Interviewer: The target is an acylphosphatase from Bacteroidota, and the chain shown may be one domain of a longer protein.

Target sequence: MRKSFNIIVAGKVQGVWFRSSTLRKASDLTIVGWVRNCENGNVEIHAEGEEMDLELFVEWCKVGPELARVDDITVSEAKEVRCDDFLIANKSIG

Starting minibinder: SRLRRRIVVLPEGASADDNAEKIFAAFRSAEEERAFLREVYELYERGDEAGIRRVLRRRLAEIARRRNVRFVYSERVERALVPEIAAGAARLFQ

Computed backbone of the complex, before any changes:
Amino acid sequence: MRKSFNIIVAGKVQGVWFRSSTLRKASDLTIVGWVRNCENGNVEIHAEGEEMDLELFVEWCKVGPELARVDDITVSEAKEVRCDDFLIANKSIG
Amino acid sequence: SRLRRRIVVLPEGASADDNAEKIFAAFRSAEEERAFLREVYELYERGDEAGIRRVLRRRLAEIARRRNVRFVYSERVERALVPEIAAGAARLFQ
């Protein structure tokens, strides 16, 4: 079953190569969507894929890359936009 | 699939962090990225900035060849990337 999530990651998550790490993890799990840095210091992710793959992806987001310190994660269901790949974005793409 | 070489621009207007993320997004794996950063760290410990620049150029050429891409960036961008990448390597291995 395909699902779409919006994921907000809070902590020391910018300036730690979170976005490129997210792109690689998404590629590994056949997840499409985007990741961006928010002005408030958070990272925002839109992720579309098979539910089980998305669950693994969310678990990864709770940890992030080695330099990151993830303090909190908020996951909500999102409207499917049918992205073609996974990319680093400046703003929400929808 | 693509039939032509992809161009990856590292613009002067972007932060060194944003440009570093574009480079790291082009690595195949976290293992490849970590190996590159370990090499950078060893040069960083010796104070060998020119060595770090050479390793970066070599790695970009290898990726460009493997991924059929071309990186486009100025010397100013390269100068900003070196300390950004070196600082990250130091945080990982120090």

Every structure and every verdict on binding here is computed from a model, not measured at the bench. The starting design is the first reference. Take Gly88→Met: what does that residue do before the edit?

Designer: Gly88 is in the binder's helix 4, where it only grazes the target's Trp17 and Leu67. The edit replaces a residue with no side chain by a long, greasy one. It is strongly disfavored by the calculation, so the reference keeps Gly88. The model finds no pose for the Met88 design that it trusts, so there are no new contacts to read. A likely reason is size: a spot already touching the target through glycine may have little room for methionine.

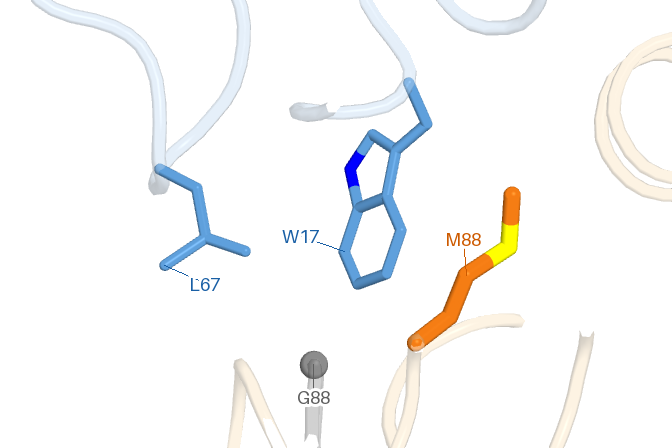
Close-up of the binder's Gly88→Met, with the old side chain in gray, the new one in orange, and the target's Trp17 and Leu67 in blue. Only one of the repeated predictions is pictured each time, with dashes for its possible hydrogen bonds; a bond that most other predictions lack is treated as absent in the text.

Interviewer: The next design changes two binder residues at once, Glu21→Arg and Phe27→Asn. What do they touch in the reference?

Designer: Glu21, in helix 1, is a busy residue. It lies against the target's Trp17 and Arg19, forms a salt bridge with Arg19, and hydrogen-bonds through its side chain to Ser20 and to the backbone of Arg19 and Ser20. Phe27, in a loop, has only a light touch on the target's Arg24.

Predicted affinity falls a long way, and the reference stands. Again the model offers no reliable pose. Arg21 would put a positive charge where a negative one had faced the target's Arg19, and like charges repel, which probably hurts. The two edits arrive together, though, so Phe27→Asn may share the blame.

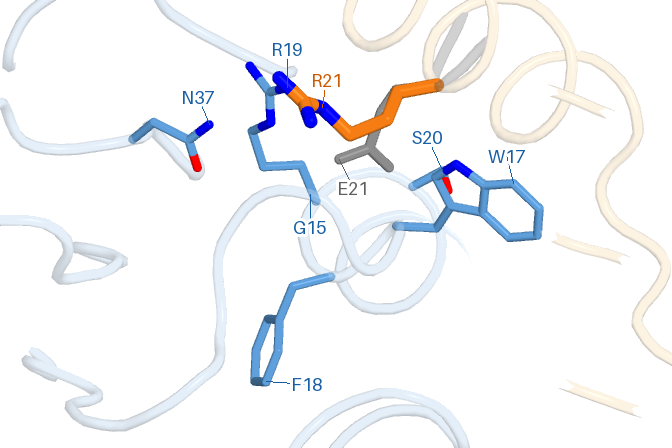
The binder's Glu21→Arg, with the variant laid onto the earlier design's pose, near the target's Trp17, Arg19 and Ser20.

Interviewer: Now Glu45→Arg, another swap of negative for positive. Is Glu45 at the interface?

Designer: No. It sits in helix 2 and has no lasting contact with the target. Even so, predicted affinity rises clearly, and this design becomes the reference, carrying Arg45 forward.

Arg45 doesn't reach the target either. The one recorded gain is elsewhere: the binder's Ala25, in helix 1, now rests against the target's Leu23. How a change at position 45 would bring that about is not something the contacts explain.

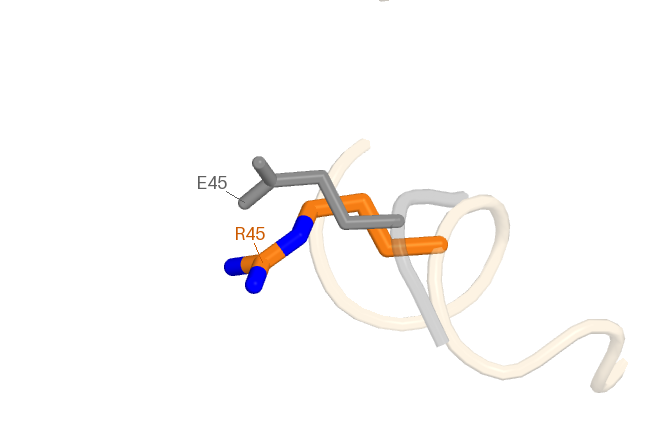
Close-up of the binder's Glu45→Arg, with no target residue close enough to be drawn.

Interviewer: Back to helix 1, with Asp17→Ser and Asp18→Glu in one design. What are the two aspartates doing?

Designer: Each forms a salt bridge with the target's Arg19. Serine removes the charge at 17, while glutamate keeps the charge at 18 on a longer side chain.

The pair is heavily disfavored by the calculation, and both aspartates stay in the reference. No trustworthy pose comes out of the model. Losing a negative charge opposite Arg19 is a reasonable suspect, but this design cannot separate that from the effect of the longer side chain at 18.

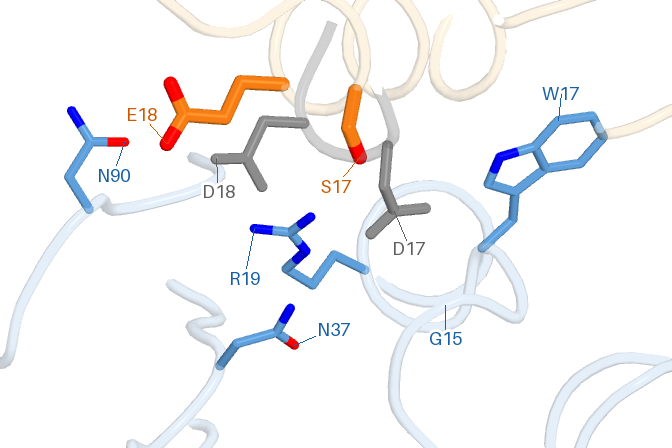
Close-up of the binder's Asp17→Ser and Asp18→Glu, with the target's Arg19 among the residues drawn.

Interviewer: What about a gentler change at 21, Glu21→Asp, paired with Ala89→Val? The charge survives this time.

Designer: It does, on a side chain one carbon shorter. In the current reference Glu21 also lies against the target's Ser20, on top of its contacts with Trp17 and Arg19 and its polar bonds. Ala89, in helix 4, just brushes Trp17.

Predicted affinity drops sharply, and the reference is unchanged. Here the model does give a pose to examine. Asp21 keeps the salt bridge with Arg19 and the hydrogen bonds to Ser20's side chain and backbone, but it loses its contact with Trp17 and its hydrogen bond to the backbone of Arg19. The binder's Ala25 also lets go of Ser20 and Leu23. Val89 touches Trp17 as lightly as alanine did. The shorter reach of aspartate fits the losses at 21, though the valine cannot be cleared of a part in the result.

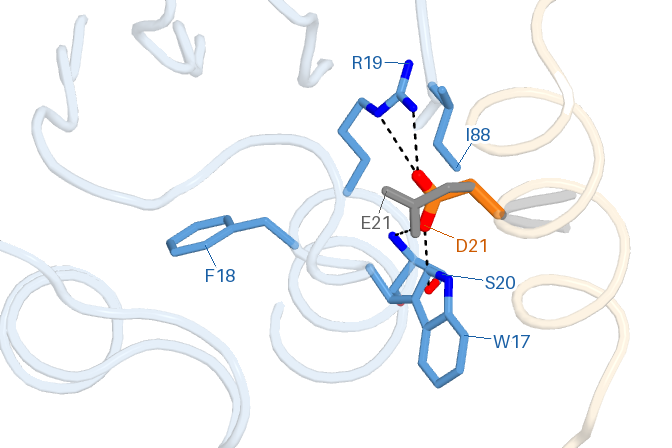
Close-up of the binder's Glu21→Asp beside the target's Trp17, Arg19 and Ser20.

Interviewer: Next is Ala26→Leu, a small residue made larger and greasier. Does Ala26 meet the target?

Designer: Not steadily, although it sits in helix 1 among residues that do. The edit is favored by the calculation, by a plain margin, and Leu26 joins the reference.

Leu26 makes no lasting contact with the target either, and nothing else at the interface is recorded as changing. The contacts therefore leave the gain unexplained.

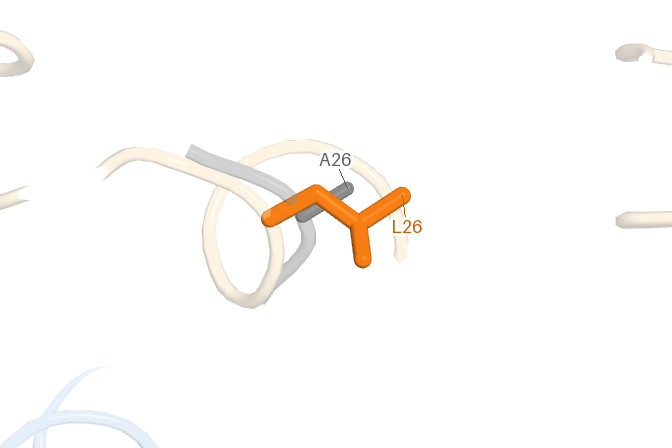
Close-up of the binder's Ala26→Leu, with no target residue close enough to be drawn.

Interviewer: Then Glu84→Asn, in helix 4. What is lost if that charge goes?

Designer: On paper, little: Glu84 only skims the target's Trp17. Predicted affinity holds about level, so the edit is not adopted and Glu84 remains. Asn84 skims Trp17 in the same way. With so slight a contact before and after, the side chain's charge seems to matter little here.

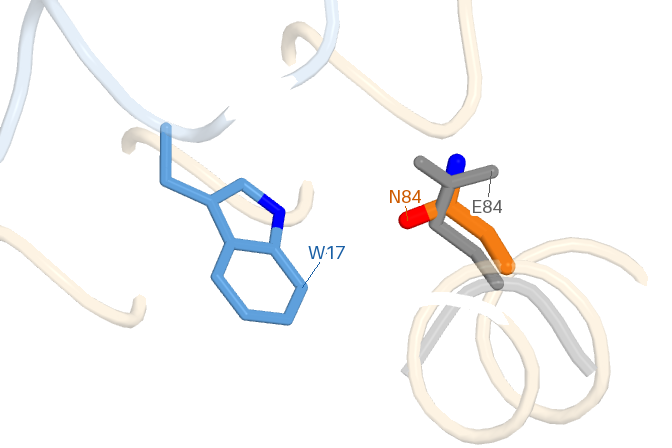
Close-up of the binder's Glu84→Asn beside the target's Trp17.

Interviewer: The next design combines Phe27→Gln with Leu37→Phe. One is in the loop we met earlier; where is the other?

Designer: Leu37 is in helix 2, with its side chain against the target's Trp17. Phe27 still only grazes Arg24. So one edit makes a lightly placed aromatic residue polar, and the other puts a bulkier aromatic ring against the tryptophan.

The calculation comes down hard against the pair, and the reference keeps both original residues. There is no dependable pose to show where Phe37 or Gln27 would go. Phenylalanine's extra bulk at 37 may be a problem, but the two effects are tangled together.

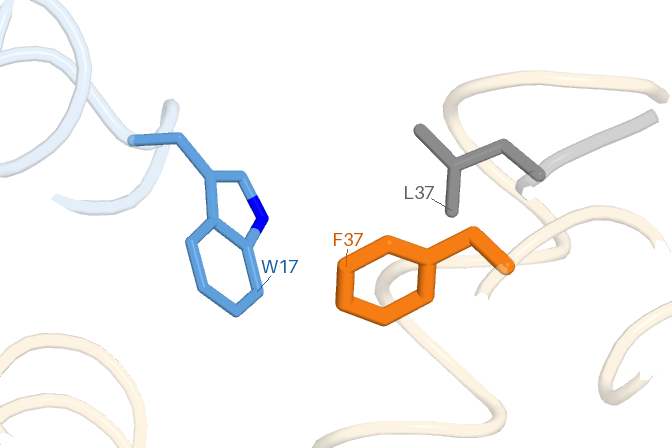
Close-up of the binder's Leu37→Phe beside the target's Trp17.

Interviewer: Leu37→Ala tests the same position alone, going smaller. How does it do?

Designer: The leucine's contact with Trp17 is what is at stake. Predicted affinity falls, plainly but not as steeply as in the design with phenylalanine, and Leu37 stays.

Ala37 has no steady contact with the target. Two binder neighbors, Glu33 and Leu92, now lie against Trp17, yet that does not make up the difference. The probable reason is lost greasy surface: alanine is too small to cover the tryptophan as leucine does.

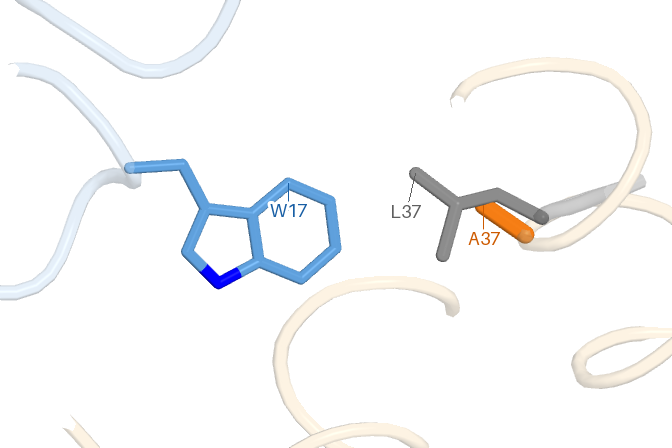
Close-up of the binder's Leu37→Ala beside the target's Trp17.

Interviewer: Now Ala25→Gly with Ser29→Asp. Ala25 came up earlier, didn't it?

Designer: Yes. In the reference this helix 1 residue rests against the target's Ser20 and Leu23. Ser29, in the loop, has a faint contact with Arg24.

The design is strongly disfavored, and neither edit is kept. Gly25 merely grazes Ser20, Leu23 and Arg24, while Asp29 touches Arg24 no more firmly than serine did. Glycine has no side chain to press on Leu23 and also tends to loosen a helix, so it is a plausible cause. The aspartate came along with it, however, and its share is unknown.

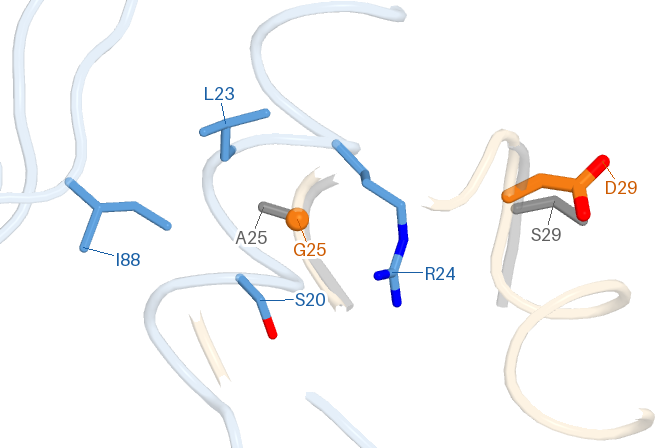
Close-up of the binder's Ala25→Gly and Ser29→Asp near the target's Ser20, Leu23 and Arg24.

Interviewer: Asp17→Asn and Glu21→Gln come together next. These keep nearly the same shapes and remove the charges. What is at risk?

Designer: Both salt bridges to the target's Arg19, from Asp17 and from Glu21, along with Glu21's hydrogen bonds around Arg19 and Ser20. Predicted affinity collapses, and the two acids remain in the reference.

The model reaches no convincing pose. Since size hardly changes, the missing negative charge is the natural inference, but the design doesn't say which of the two positions matters more.

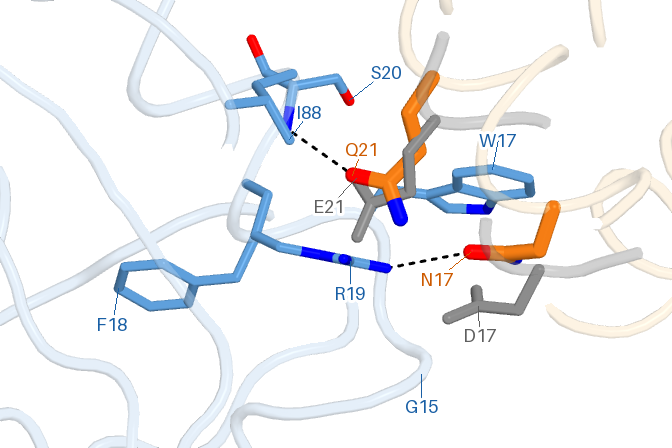
Close-up of the binder's Glu21→Gln and Asp17→Asn near the target's Trp17, Arg19 and Ser20.

Interviewer: Asp18→Gln is a single edit. Does it tell us more?

Designer: It does, because nothing else changes. Asp18's recorded role is its salt bridge with the target's Arg19, and glutamine is neutral and slightly longer.

The calculation disfavors it by a wide margin, so Asp18 stays. Once more the pose is not one to rely on. The loss of charge opposite Arg19 is the likeliest reason, and here no second edit shares the responsibility.

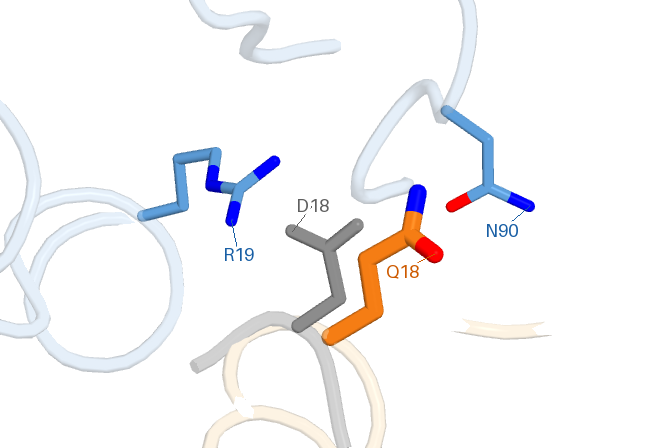
Close-up of the binder's Asp18→Gln near the target's Arg19.

Interviewer: Next, Lys22→Gln with Glu84→Asp. Position 84 has been tried before; what about 22?

Designer: Lys22 is in helix 1 and has no steady contact with the target. Glu84 still skims Trp17, and aspartate would keep its charge on a shorter side chain.

Predicted affinity rises plainly, and both edits enter the reference. Gln22 now lightly touches the target's Ile88, and Asp84 brushes Trp17 much as glutamate did. Those contacts are too slight to account for the gain with any confidence, and the two edits cannot be given separate credit.

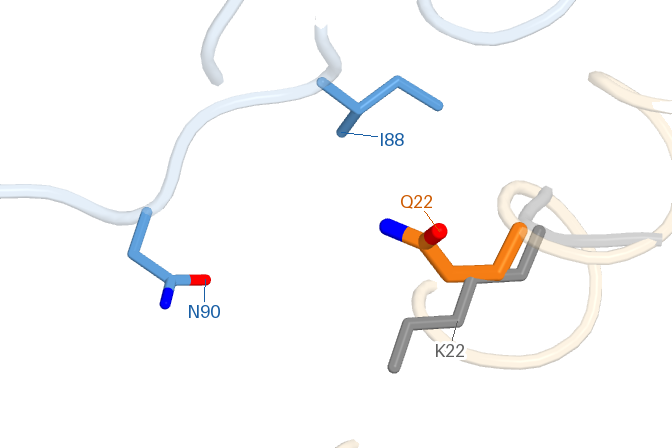
Close-up of the binder's Lys22→Gln near the target's Ile88.

Interviewer: Asp17→Ala returns to position 17, this time alone. What happens?

Designer: The edit takes away the whole acidic group that pairs with the target's Arg19. Predicted affinity falls steeply, and the reference keeps Asp17.

Ala17 has only a passing contact with Arg19. Nearby, the binder's Glu21 loses its hydrogen bond to the backbone of Arg19. The simplest inference is that alanine cannot supply the charge Arg19 pairs with, and this time position 17 is isolated.

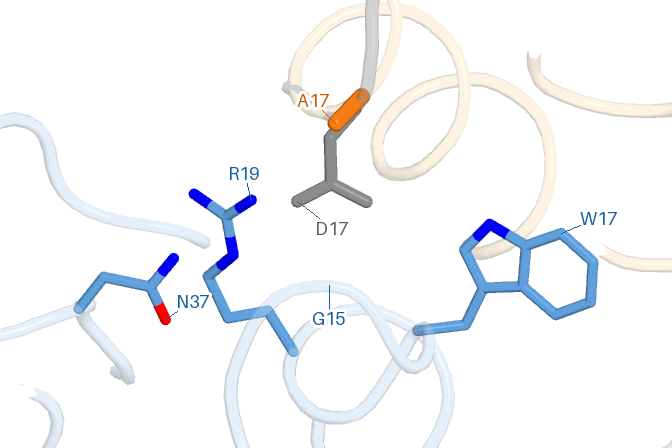
Close-up of the binder's Asp17→Ala near the target's Arg19.

Interviewer: Leu37→Phe appears again, now with Ser29→Thr. Is the partner a milder one?

Designer: Chemically, yes: threonine is serine plus a methyl group, and Ser29 only grazes Arg24. Leu37 still lies against Trp17.

The design is heavily disfavored, and the reference does not change. Thr29 touches Arg24 as faintly as before. Phe37 does rest on Trp17, and the binder's Arg91 gains a contact with Leu67, so the contact list alone doesn't explain the fall. Phenylalanine's different size and shape may suit the site poorly, but both designs that carry it also carry a second edit.

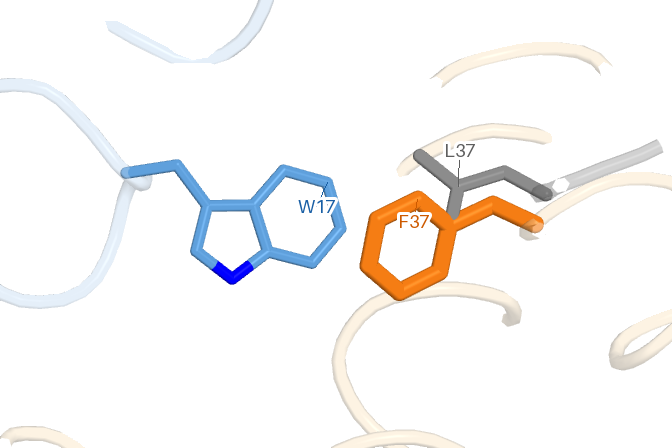
Close-up of the binder's Leu37→Phe beside the target's Trp17.

Interviewer: And Glu31→Arg, another charge reversal in helix 2?

Designer: Glu31 has no steady contact with the target, which recalls Glu45. The calculation sees no real difference this time, so Glu31 stays. Arg31 makes no lasting contact either. Away from the target, then, swapping glutamate for arginine is not a dependable gain.

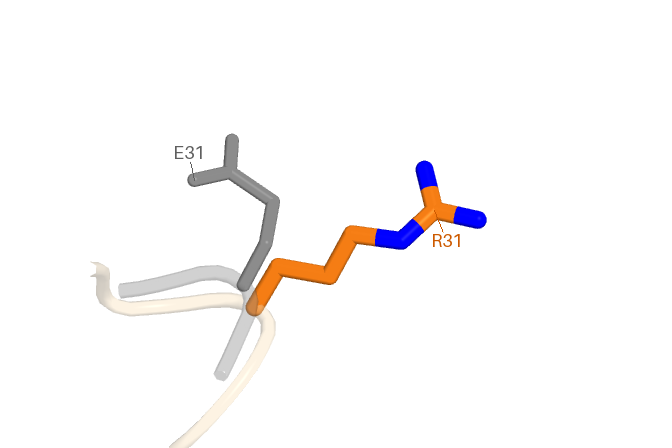
Close-up of the binder's Glu31→Arg, with no target residue close enough to be drawn.

Interviewer: That was the last edit. Which design is the overall best?

Designer: The reference as it stands, with Gln22, Leu26, Arg45 and Asp84. It is predicted to bind far better than the starting design, and its modelled interface is a confident one.

Final design: SRLRRRIVVLPEGASADDNAEQIFALFRSAEEERAFLREVYELYRRGDEAGIRRVLRRRLAEIARRRNVRFVYSERVERALVPDIAAGAARLFQ

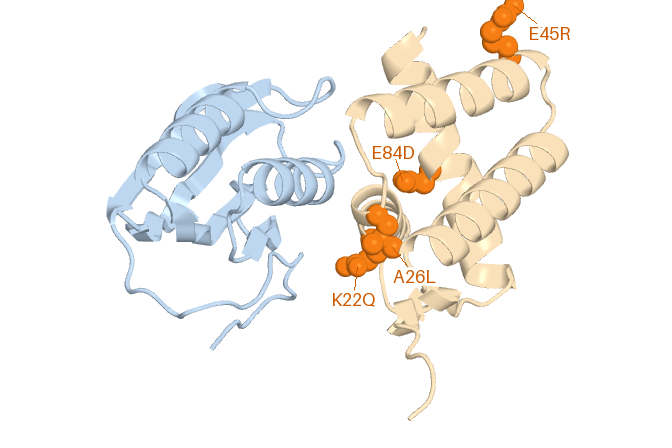
The whole final complex, with the target in pale blue, the binder in pale orange, and the side chains that differ from the start as orange spheres.

Interviewer: So what does this target want from a binder?

Designer: The predictions favor negative charge facing the target's Arg19. Asp17, Asp18 and Glu21 all pair with it. Single edits show that neutral residues at 17 and 18 are costly. At 21, arginine, aspartate and glutamine all do badly, but always beside another edit, so the preference for glutamate there is strong without being isolated.

The target's Trp17 wants a greasy cover. Leucine at 37 does better than alanine, and phenylalanine looks poor, with the doubt that it was never tried alone. Phe24 also lies against Trp17, and its backbone hydrogen-bonds to Arg24. A small residue at 25 fits against Ser20 and Leu23; glycine there is suspect, though not proven to be the cause.

At the other contacts, Glu33 pairs with Arg24, Arg34 pairs with Glu66, Leu92 covers Glu66 and Leu67, and Arg91 hydrogen-bonds to the backbone of Gly15. None of these was edited, so their importance is inferred from contacts alone.

What to avoid is removing the acids opposite Arg19, or putting bulk at 88, where methionine fares badly. Positions with little or no contact are freer to change, and some predicted gains come from there, but the contacts don't say in advance which edits will help.